# Interface edits in a minibinder against a Thermococcaceae rubrerythrin-domain protein

The target is a rubrerythrin diiron-binding domain-containing protein from Thermococcaceae, or possibly one domain of it: MEVTEKEIFEIAVNSEIRAKEAYEKLASMTKSDIIRDELLFLAKEEDKHREIIEKMAERFAAEGGESKKIEMEVMGEFKVIAEKMAEAIKKPDINLDEIYEIAMQAELVSEKLYKELAKYASNEKTKLLLEMLADMERNHYNILKKQYDYIMRYPELYKEELYDQLMKDINFNF

The starting binder has 74 residues: MSDEVFEKMVEELRQAARDNDLERAKEIARSYLEQGYTPTIEQYRELWERIKGETLPMFLLEVFFILLDSDDDN

In silico complex, binder last:
Amino acid sequence: MEVTEKEIFEIAVNSEIRAKEAYEKLASMTKSDIIRDELLFLAKEEDKHREIIEKMAERFAAEGGESKKIEMEVMGEFKVIAEKMAEAIKKPDINLDEIYEIAMQAELVSEKLYKELAKYASNEKTKLLLEMLADMERNHYNILKKQYDYIMRYPELYKEELYDQLMKDINFNF
Amino acid sequence: MSDEVFEKMVEELRQAARDNDLERAKEIARSYLEQGYTPTIEQYRELWERIKGETLPMFLLEVFFILLDSDDDN
């Protein structure tokens, strides 16, 4: 798949917007205050990612940035997961585990996307930004996976809203 | 900037991250830039690699954005 540098920024912006919306949806669905606050924090981080990417795009375009066609095999994966995420956000009765699984997969694909885009960035500041975003998407995946593993391993804690009590009791002792 | 100055800045930024003090981290970054100490691209990359393991992803983005923004005339 061939992309221009302008398309690189457009793809990244769209990815961040959808990620923010997914985290806001997940936050609206969880009964845990601790998990909700963490998901809302992730949503704020994705919005900051969008803001930074838009500023870099404006700066790059103002400098007369070059366009080149770059083949990327990951773009097909990105398009599939982006569609799944957009559909999941709109479903009023989607299961919590279903949207977690889609969000975790989206973060892994976003990490791959940013790594691949970085290989073709012509501006070293843009390249470094994309590599930083890839690292941060991996971190988002790790946070989501930890939340998901707790929900799946201890479903009664989550159902009875005991997760927050357990986490509070652990932290209170220190 | 020289390696000696860079190491000092990184340690100050790392301490601010451990203290969860975003405003101090921003002040540190601005202070070095005001003194004319501009990191190279390789130093920006190394800063990220050394600090990204701390627990404040938003902190890292804000500090990096300050450092990156000052270098946009290149």
């Amino acid at each position: 798949m061939e992309v221009t540098e302008k398309e690189i920024f457009e793809i990244a912006v769209n990815s961040e917007i959808r990620a923010k919306e997914a985290y806001e949806k997940l936050a609206s669905m969880t009964k845990s205050d601790i998990i909700r606050d963490e998901l809302l924090f992730l949503a704020k981080e994705e919005d900051k990612h969008r803001e930074i990417i838009e500023k870099m795009a404006e700066r790059f375009a103002a400098e007369g940035g070059e366009s080149k066609k770059i083949e990327m095999e990951v773009m097909g994966e990105f398009k599939v997961i982006a569609e799944k995420m957009a559909e999941a956000i709109k479903k009023p009765d989607i299961n919590l585990d279903e949207i977690y699984e889609i969000a975790m997969q989206a973060e892994l694909v976003s990490e791959k996307l940013y790594k691949e885009l970085a290989k073709y960035a012509s501006n070293e500041k843009t390249k470094l930004l994309l590599e930083m975003l890839a690292d941060m998407e991996r971190n988002h995946y790790n946070i989501l996976k930890k939340q998901y593993d707790y929900i799946m391993r201890y479903p009664e804690l989550y159902k009875e809203e005991l997760y927050d009590q357990l986490m509070k009791d652990i932290n209170f002792n220190f | 900037m020289s390696d000696e100055v860079f190491e000092k800045m990184v340690e100050e930024l790392r301490q601010a991250a451990r203290d969860n003090d975003l405003e101090r981290a921003k002040e540190i970054a601005r202070s070095y830039l005001e003194q004319g100490y501009t990191p190279t691209i390789e130093q920006y990359r190394e800063l990220w690699e050394r600090i990204k393991g701390e627990t404040l992803p938003m902190f890292l983005l804000e500090v990096f954005f300050i450092l990156l923004d000052s270098d946009d005339d290149n």

The site is helical, with a hydrophobic patch (target Ile52, Leu128, Met132 and Met136) bordered by charged residues, including Glu45, Lys55, Arg59 and Asp135. The binder meets it with helices 3 and 4 and their connecting loop. All structures and changes in binding here are computed, not measured. Each mutant is built on and compared with the parent, the best design so far.

1. The bottom line on p.Trp48Met with p.Asp69Glu is poorer predicted binding. In the parent, Trp48 on helix 3 lies against target Met132 and Met136 and hydrogen-bonds to Asp135, while binder Asp69 on helix 4 pairs with target Arg59. The mutant cannot be placed reliably. Losing the broad indole ring is a plausible cause, though this pair does not separate the edits.

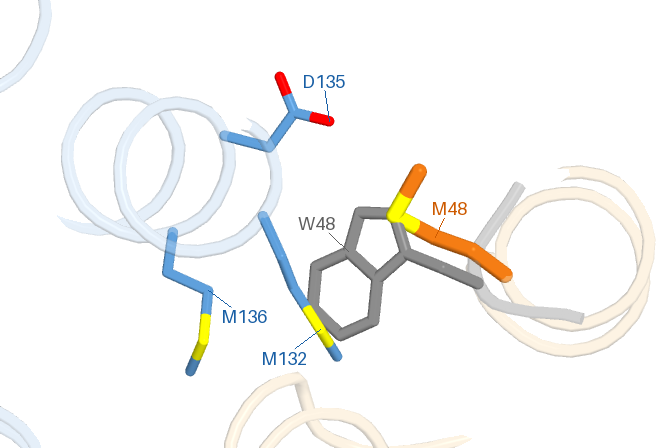
The p.Trp48Met edit, with the old side chain gray, the new one orange, and target Met132, Asp135 and Met136 blue. These views use one predicted model apiece and draw its polar contacts as dashes; only those that persist from model to model count as bonds in the text.

2. Relative to the parent, p.Pro57Leu with p.Asp69Glu does not alter the modelled association. In the loop, leucine keeps proline's contact with target Met136 and also reaches Asn139. Binder Glu69 gives up the salt bridge and only grazes target Lys55 and Arg59. Neither edit is kept.

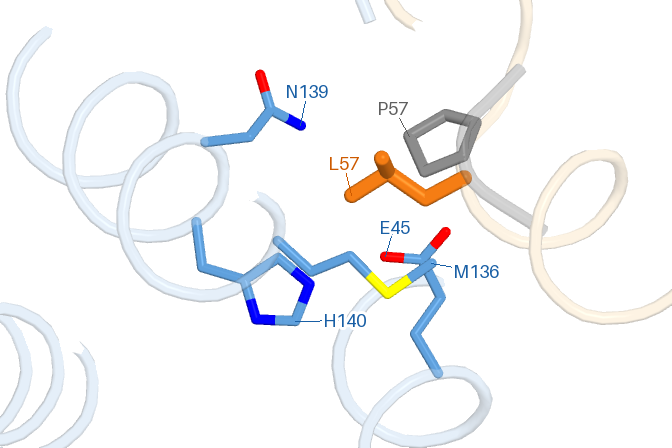
The p.Pro57Leu edit beside target Glu45, Met136, Asn139 and His140.

3. The mutant with p.Asp69Glu alone comes out level in predicted affinity. The longer acid loses the bridge to target Arg59 and finds no lasting partner. That bridge appears dispensable, which points to the tryptophan edit as the likely trouble in the first mutant.

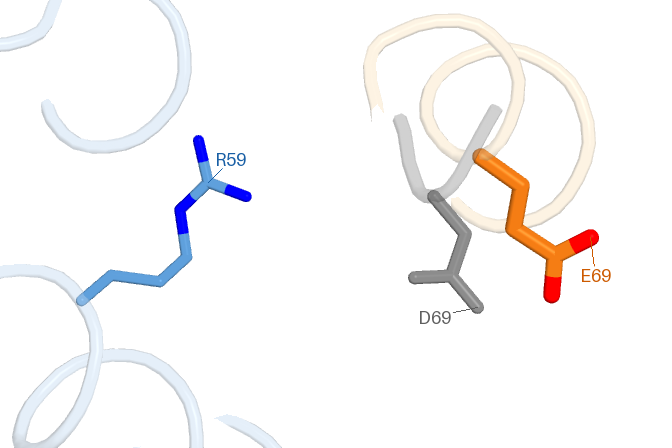
The p.Asp69Glu edit with target Arg59.

4. Together, p.Arg45His and p.Trp48Ile in helix 3 are expected to lower affinity. The parent's Arg45 rests on target Leu128 and forms a salt bridge with Glu131. Histidine is shorter and mostly neutral, and isoleucine cannot donate tryptophan's hydrogen bond. Either loss could matter, but the mutant gives no trustworthy complex to inspect.

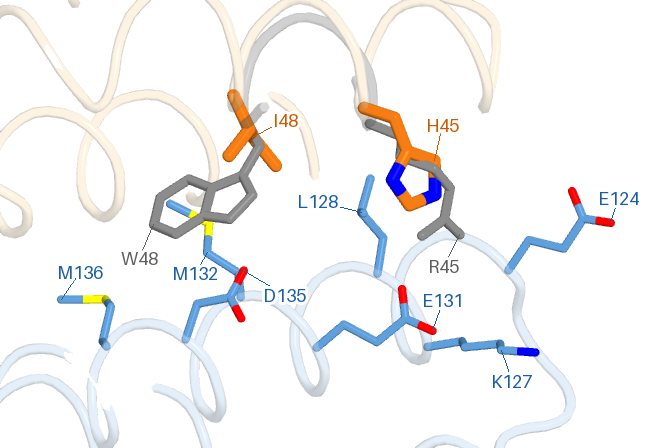
The p.Arg45His and p.Trp48Ile edits near target Leu128, Glu131, Met132, Asp135 and Met136.

5. For p.Asp69Gln, computed affinity shows no departure from the parent. The neutral amide merely brushes target Arg59, and binder Asp71 stops resting against target Lys125. Again, the charge at position 69 seems to contribute little in this parent.

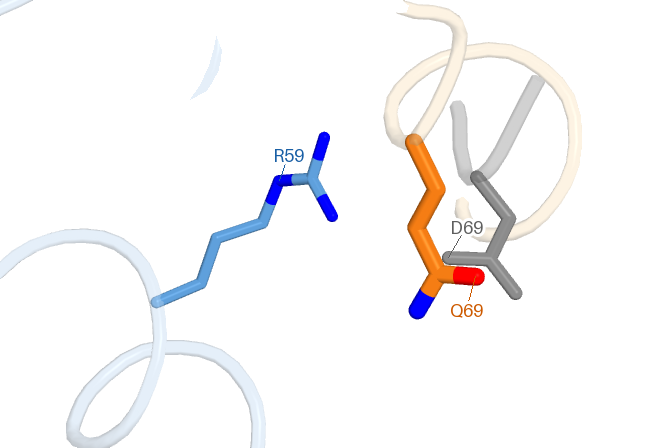
The p.Asp69Gln edit with target Arg59.

6. Set against the parent, p.Asp72Ala is predicted to be equivalent. Asp72, near the end of helix 4, both touches and pairs with target Arg59, whereas alanine holds no persistent contact. Ion pairs at an interface's edge often gain little over solvation by water, which may be the case here.

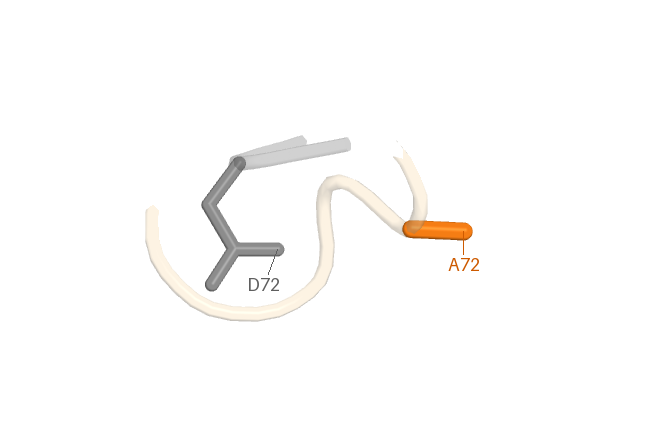
The p.Asp72Ala edit, with the old binder overlaid on the new pose and no target residue near enough to draw.

7. The verdict on p.Glu49Gln is poorer predicted binding. Glu49 on helix 3 sits close to target Asp135, so removing its charge might have relieved a repulsion. Instead, the mutant has no dependable placement on the target. The contacts do not explain this, and the starting design remains the parent.

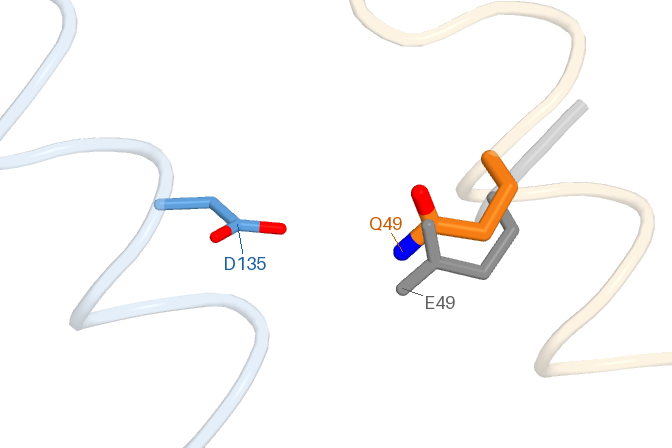
The p.Glu49Gln edit with target Asp135.

8. Compared with the parent, p.Met58Glu with p.Phe64Met strengthens the modelled association. Met58, at the start of helix 4, lies against target Glu45 and Lys48. Glutamate there hydrogen-bonds to target His49 and His140 and touches Met136, despite the like charge of nearby Glu45. Binder Met64 keeps phenylalanine's contact with target Met132. Elsewhere, binder Asp69 gains a bridge to target Lys55, while binder Glu62 loses its bridge to target Lys48. The credit cannot be divided, and both edits go forward.

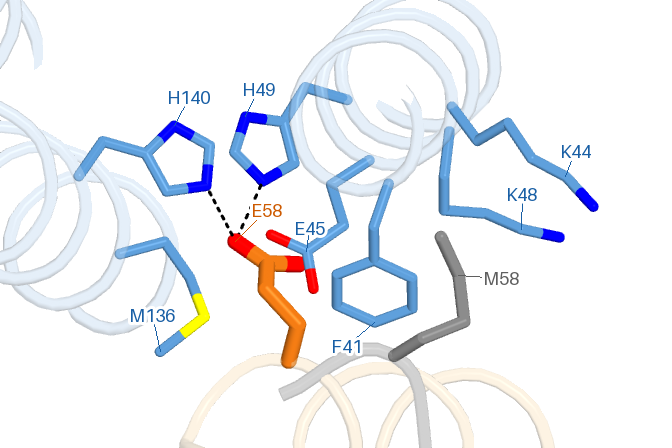
The p.Met58Glu edit among target Glu45, Lys48, His49, Met136 and His140.

9. The mutant carrying p.Phe65Tyr and p.Asp73Tyr is on a par with the parent in predicted affinity. On helix 4, Tyr65 meets target Ile52 and Lys55 just as phenylalanine does. Binder position 73 trades a salt bridge with target Lys125 for contact with Arg59. The parent stands.

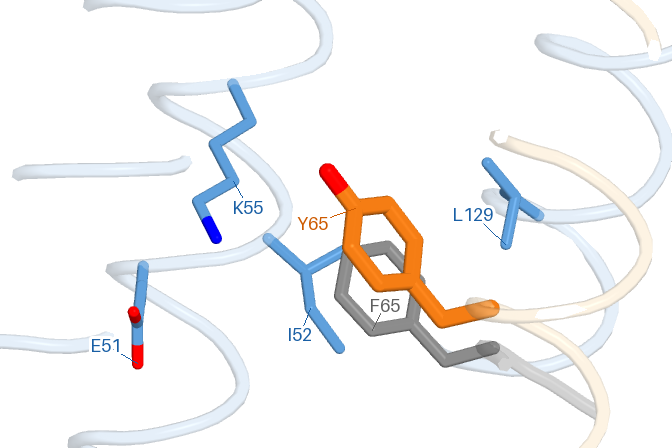
The p.Phe65Tyr edit near target Glu51, Ile52, Lys55 and Leu129.

10. The edit p.Tyr44Leu in helix 3 is expected to raise affinity greatly. Tyrosine sits against target Leu128, which leucine scarcely reaches. Binder Leu68 gains a backbone hydrogen bond with target Lys125, and binder Asp69 loses its bridge to target Lys55. These shifts hardly account for so large a gain, though the smaller side chain may let the helices settle better. This mutant becomes the parent.

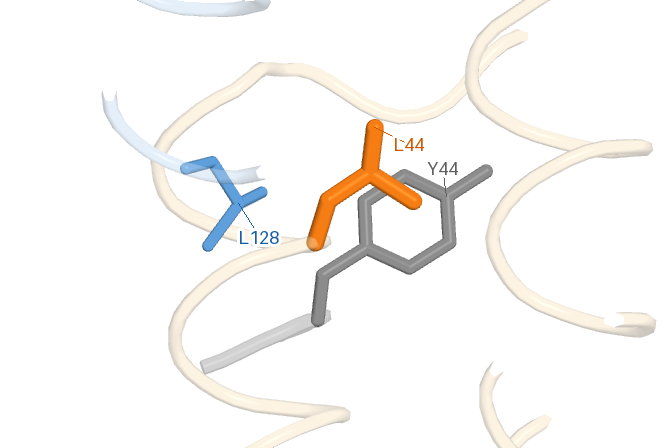
The p.Tyr44Leu edit with target Leu128.

11. For p.Glu58Gln with p.Phe65Tyr, computed affinity stays about where it was. Glutamine removes the like charge beside target Glu45 and keeps the hydrogen bond to His49, but loses the one to His140, so the effects may cancel. Binder Tyr65 retains target Ile52 but not Lys55, and binder Trp48 slips off target Met136. Neither edit is retained.

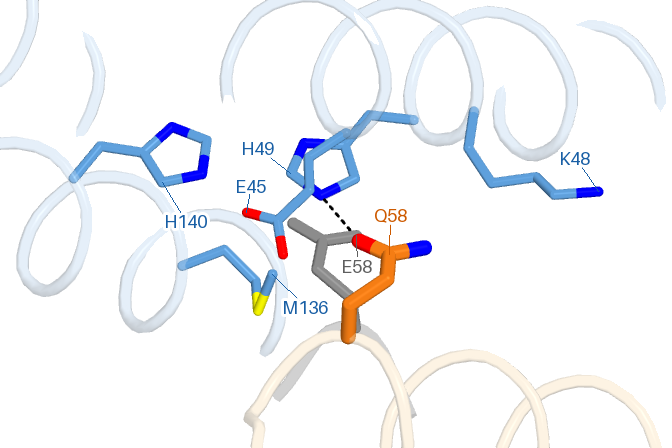
The p.Glu58Gln edit near target Glu45, His49, Met136 and His140.

12. Against the current parent, p.Asp69Glu is modelled as equivalent. This time glutamate preserves both the packing and the salt bridge with target Arg59, and adds a backbone hydrogen bond to it. Even this fuller engagement is not enough to displace the parent.

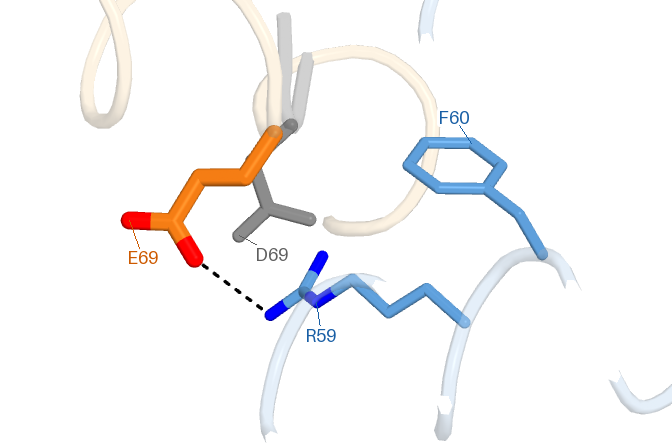
The p.Asp69Glu edit with target Arg59 and Phe60.

13. The upshot of p.Glu58Ser with p.Phe65Tyr is essentially unaffected predicted binding. Serine hydrogen-bonds to target Glu45 but gives up His49, His140 and Met136, perhaps another even exchange of contacts for less repulsion. Binder Tyr65 lies against target Ile52, Lys55 and Met56. The parent is unchanged.

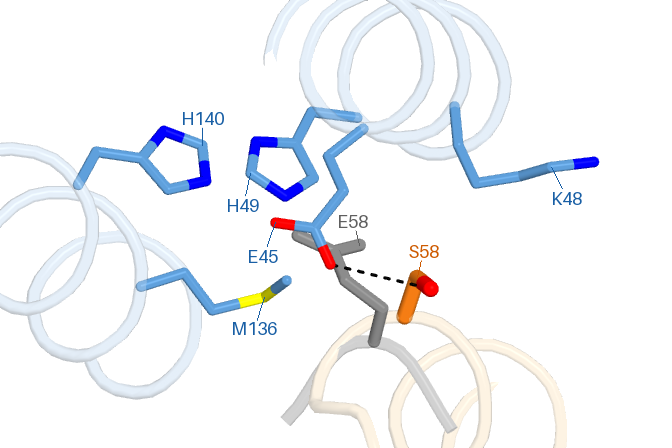
The p.Glu58Ser edit near target Glu45, His49, Met136 and His140.

14. Relative to the parent, p.Glu58Val strengthens the predicted association. Valine forgoes the histidine hydrogen bonds, nestles against target Glu45, Lys48 and Met136, and makes a backbone hydrogen bond with Glu45. Binder Leu56 now reaches target Asp135, Met136 and Asn139, while binder Pro57 and Leu61 lose touch with that methionine. Shedding the charge while offering a compact nonpolar surface may be what sets valine apart from glutamine and serine. The edit is carried forward.

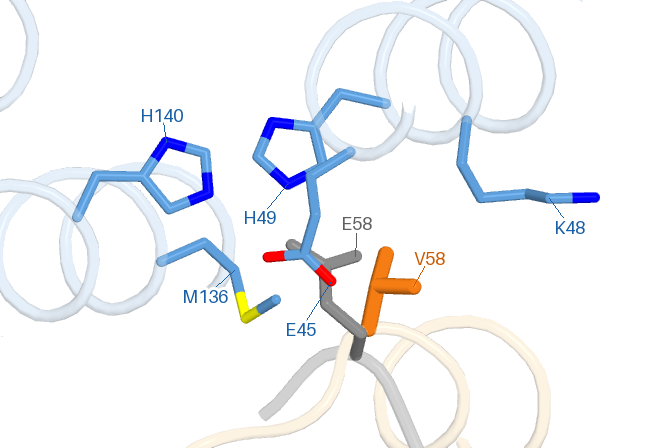
The p.Glu58Val edit among target Glu45, Lys48, His49, Met136 and His140.

15. The mutant with p.Phe65Val and p.Asp69Glu shows a gain in predicted affinity. The parent's ring presses on target Ile52, Lys55 and Met56, whereas valine only skims Ile52 and Met56. Binder Glu69 moves the salt bridge from target Arg59 to Lys55, lies along both, and forms a backbone hydrogen bond with Arg59. Since p.Asp69Glu alone is neutral in earlier parents, removing the ring may make room for this arrangement, but valine is never tested alone. Both edits are kept.

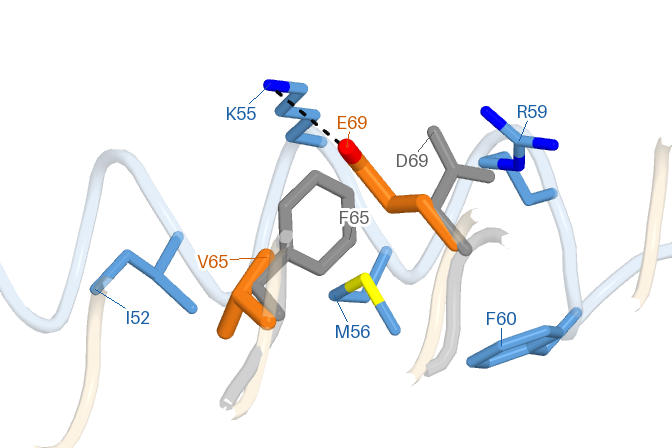
The p.Phe65Val and p.Asp69Glu edits with target Ile52, Lys55, Met56, Arg59 and Phe60.

16. Together, p.Pro57Glu and p.Asp73Leu are expected to lower affinity. Proline makes only glancing contact with the target. Glutamate settles against target Met136 and Asn139, but binder Leu56 loses target Asp135 and Met136, and binder Ile41 loses target Leu128. Binder Leu73 drops aspartate's faint contact with target Arg59. A more flexible, more acidic loop may suit this acidic surface poorly, although the edits are not separated. Neither is kept.

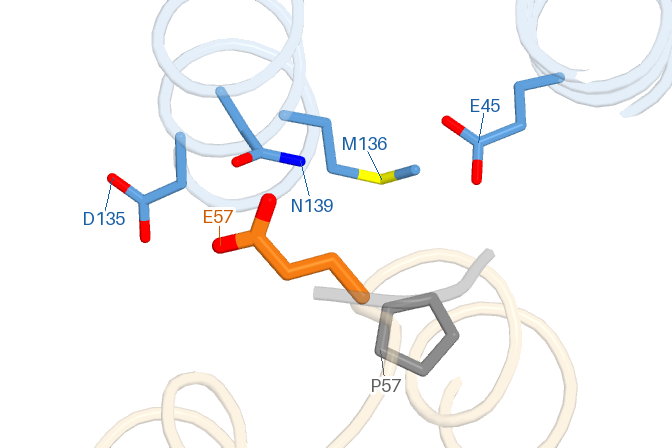
The p.Pro57Glu edit near target Glu45, Asp135, Met136 and Asn139.

The best design overall is mutant 15, which differs from the start by p.Tyr44Leu, p.Met58Val, p.Phe64Met, p.Phe65Val and p.Asp69Glu. It is predicted to bind far better than the start, and its interface is modelled with confidence.

Its sequence is: MSDEVFEKMVEELRQAARDNDLERAKEIARSYLEQGYTPTIEQLRELWERIKGETLPVFLLEVMVILLESDDDN

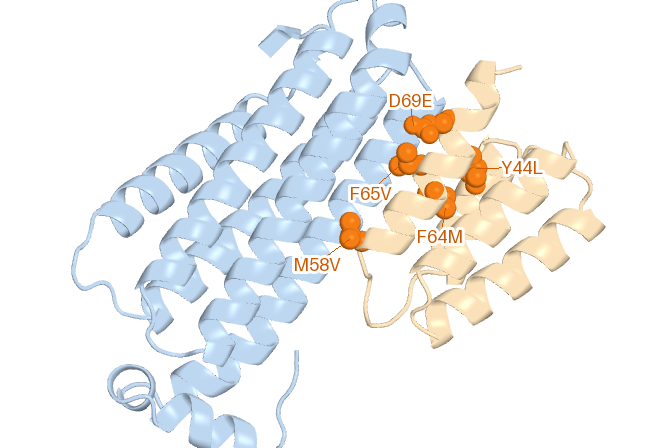
The final complex, with the target pale blue, the binder pale orange and side chains that differ from the start as orange spheres.

The predictions favor a binder that covers target Met132 and Met136 with hydrophobic side chains, here Trp48, Leu56, Val58, Leu61 and Met64, with the tryptophan also hydrogen-bonding to target Asp135. Binder Ile41 and Leu68 extend the packing, while Arg45 and Lys52 answer the target's acidic Glu124, Glu131 and Asp135. Compact aliphatic residues are preferred at binder positions 44 and 58, and at 65 when accompanied by Glu69. Acids at binder positions 69 and 72 complement target Lys55, Arg59 and Lys125, although single edits there change little.

The predictions argue against swapping binder Glu49 for glutamine and, less certainly because those edits come in pairs, against replacing Trp48 or Arg45, or combining an acid at 57 with leucine at 73. Bulk for its own sake is also best avoided, since at positions 44 and 65 the favored side chains touch the target less than the rings they replace.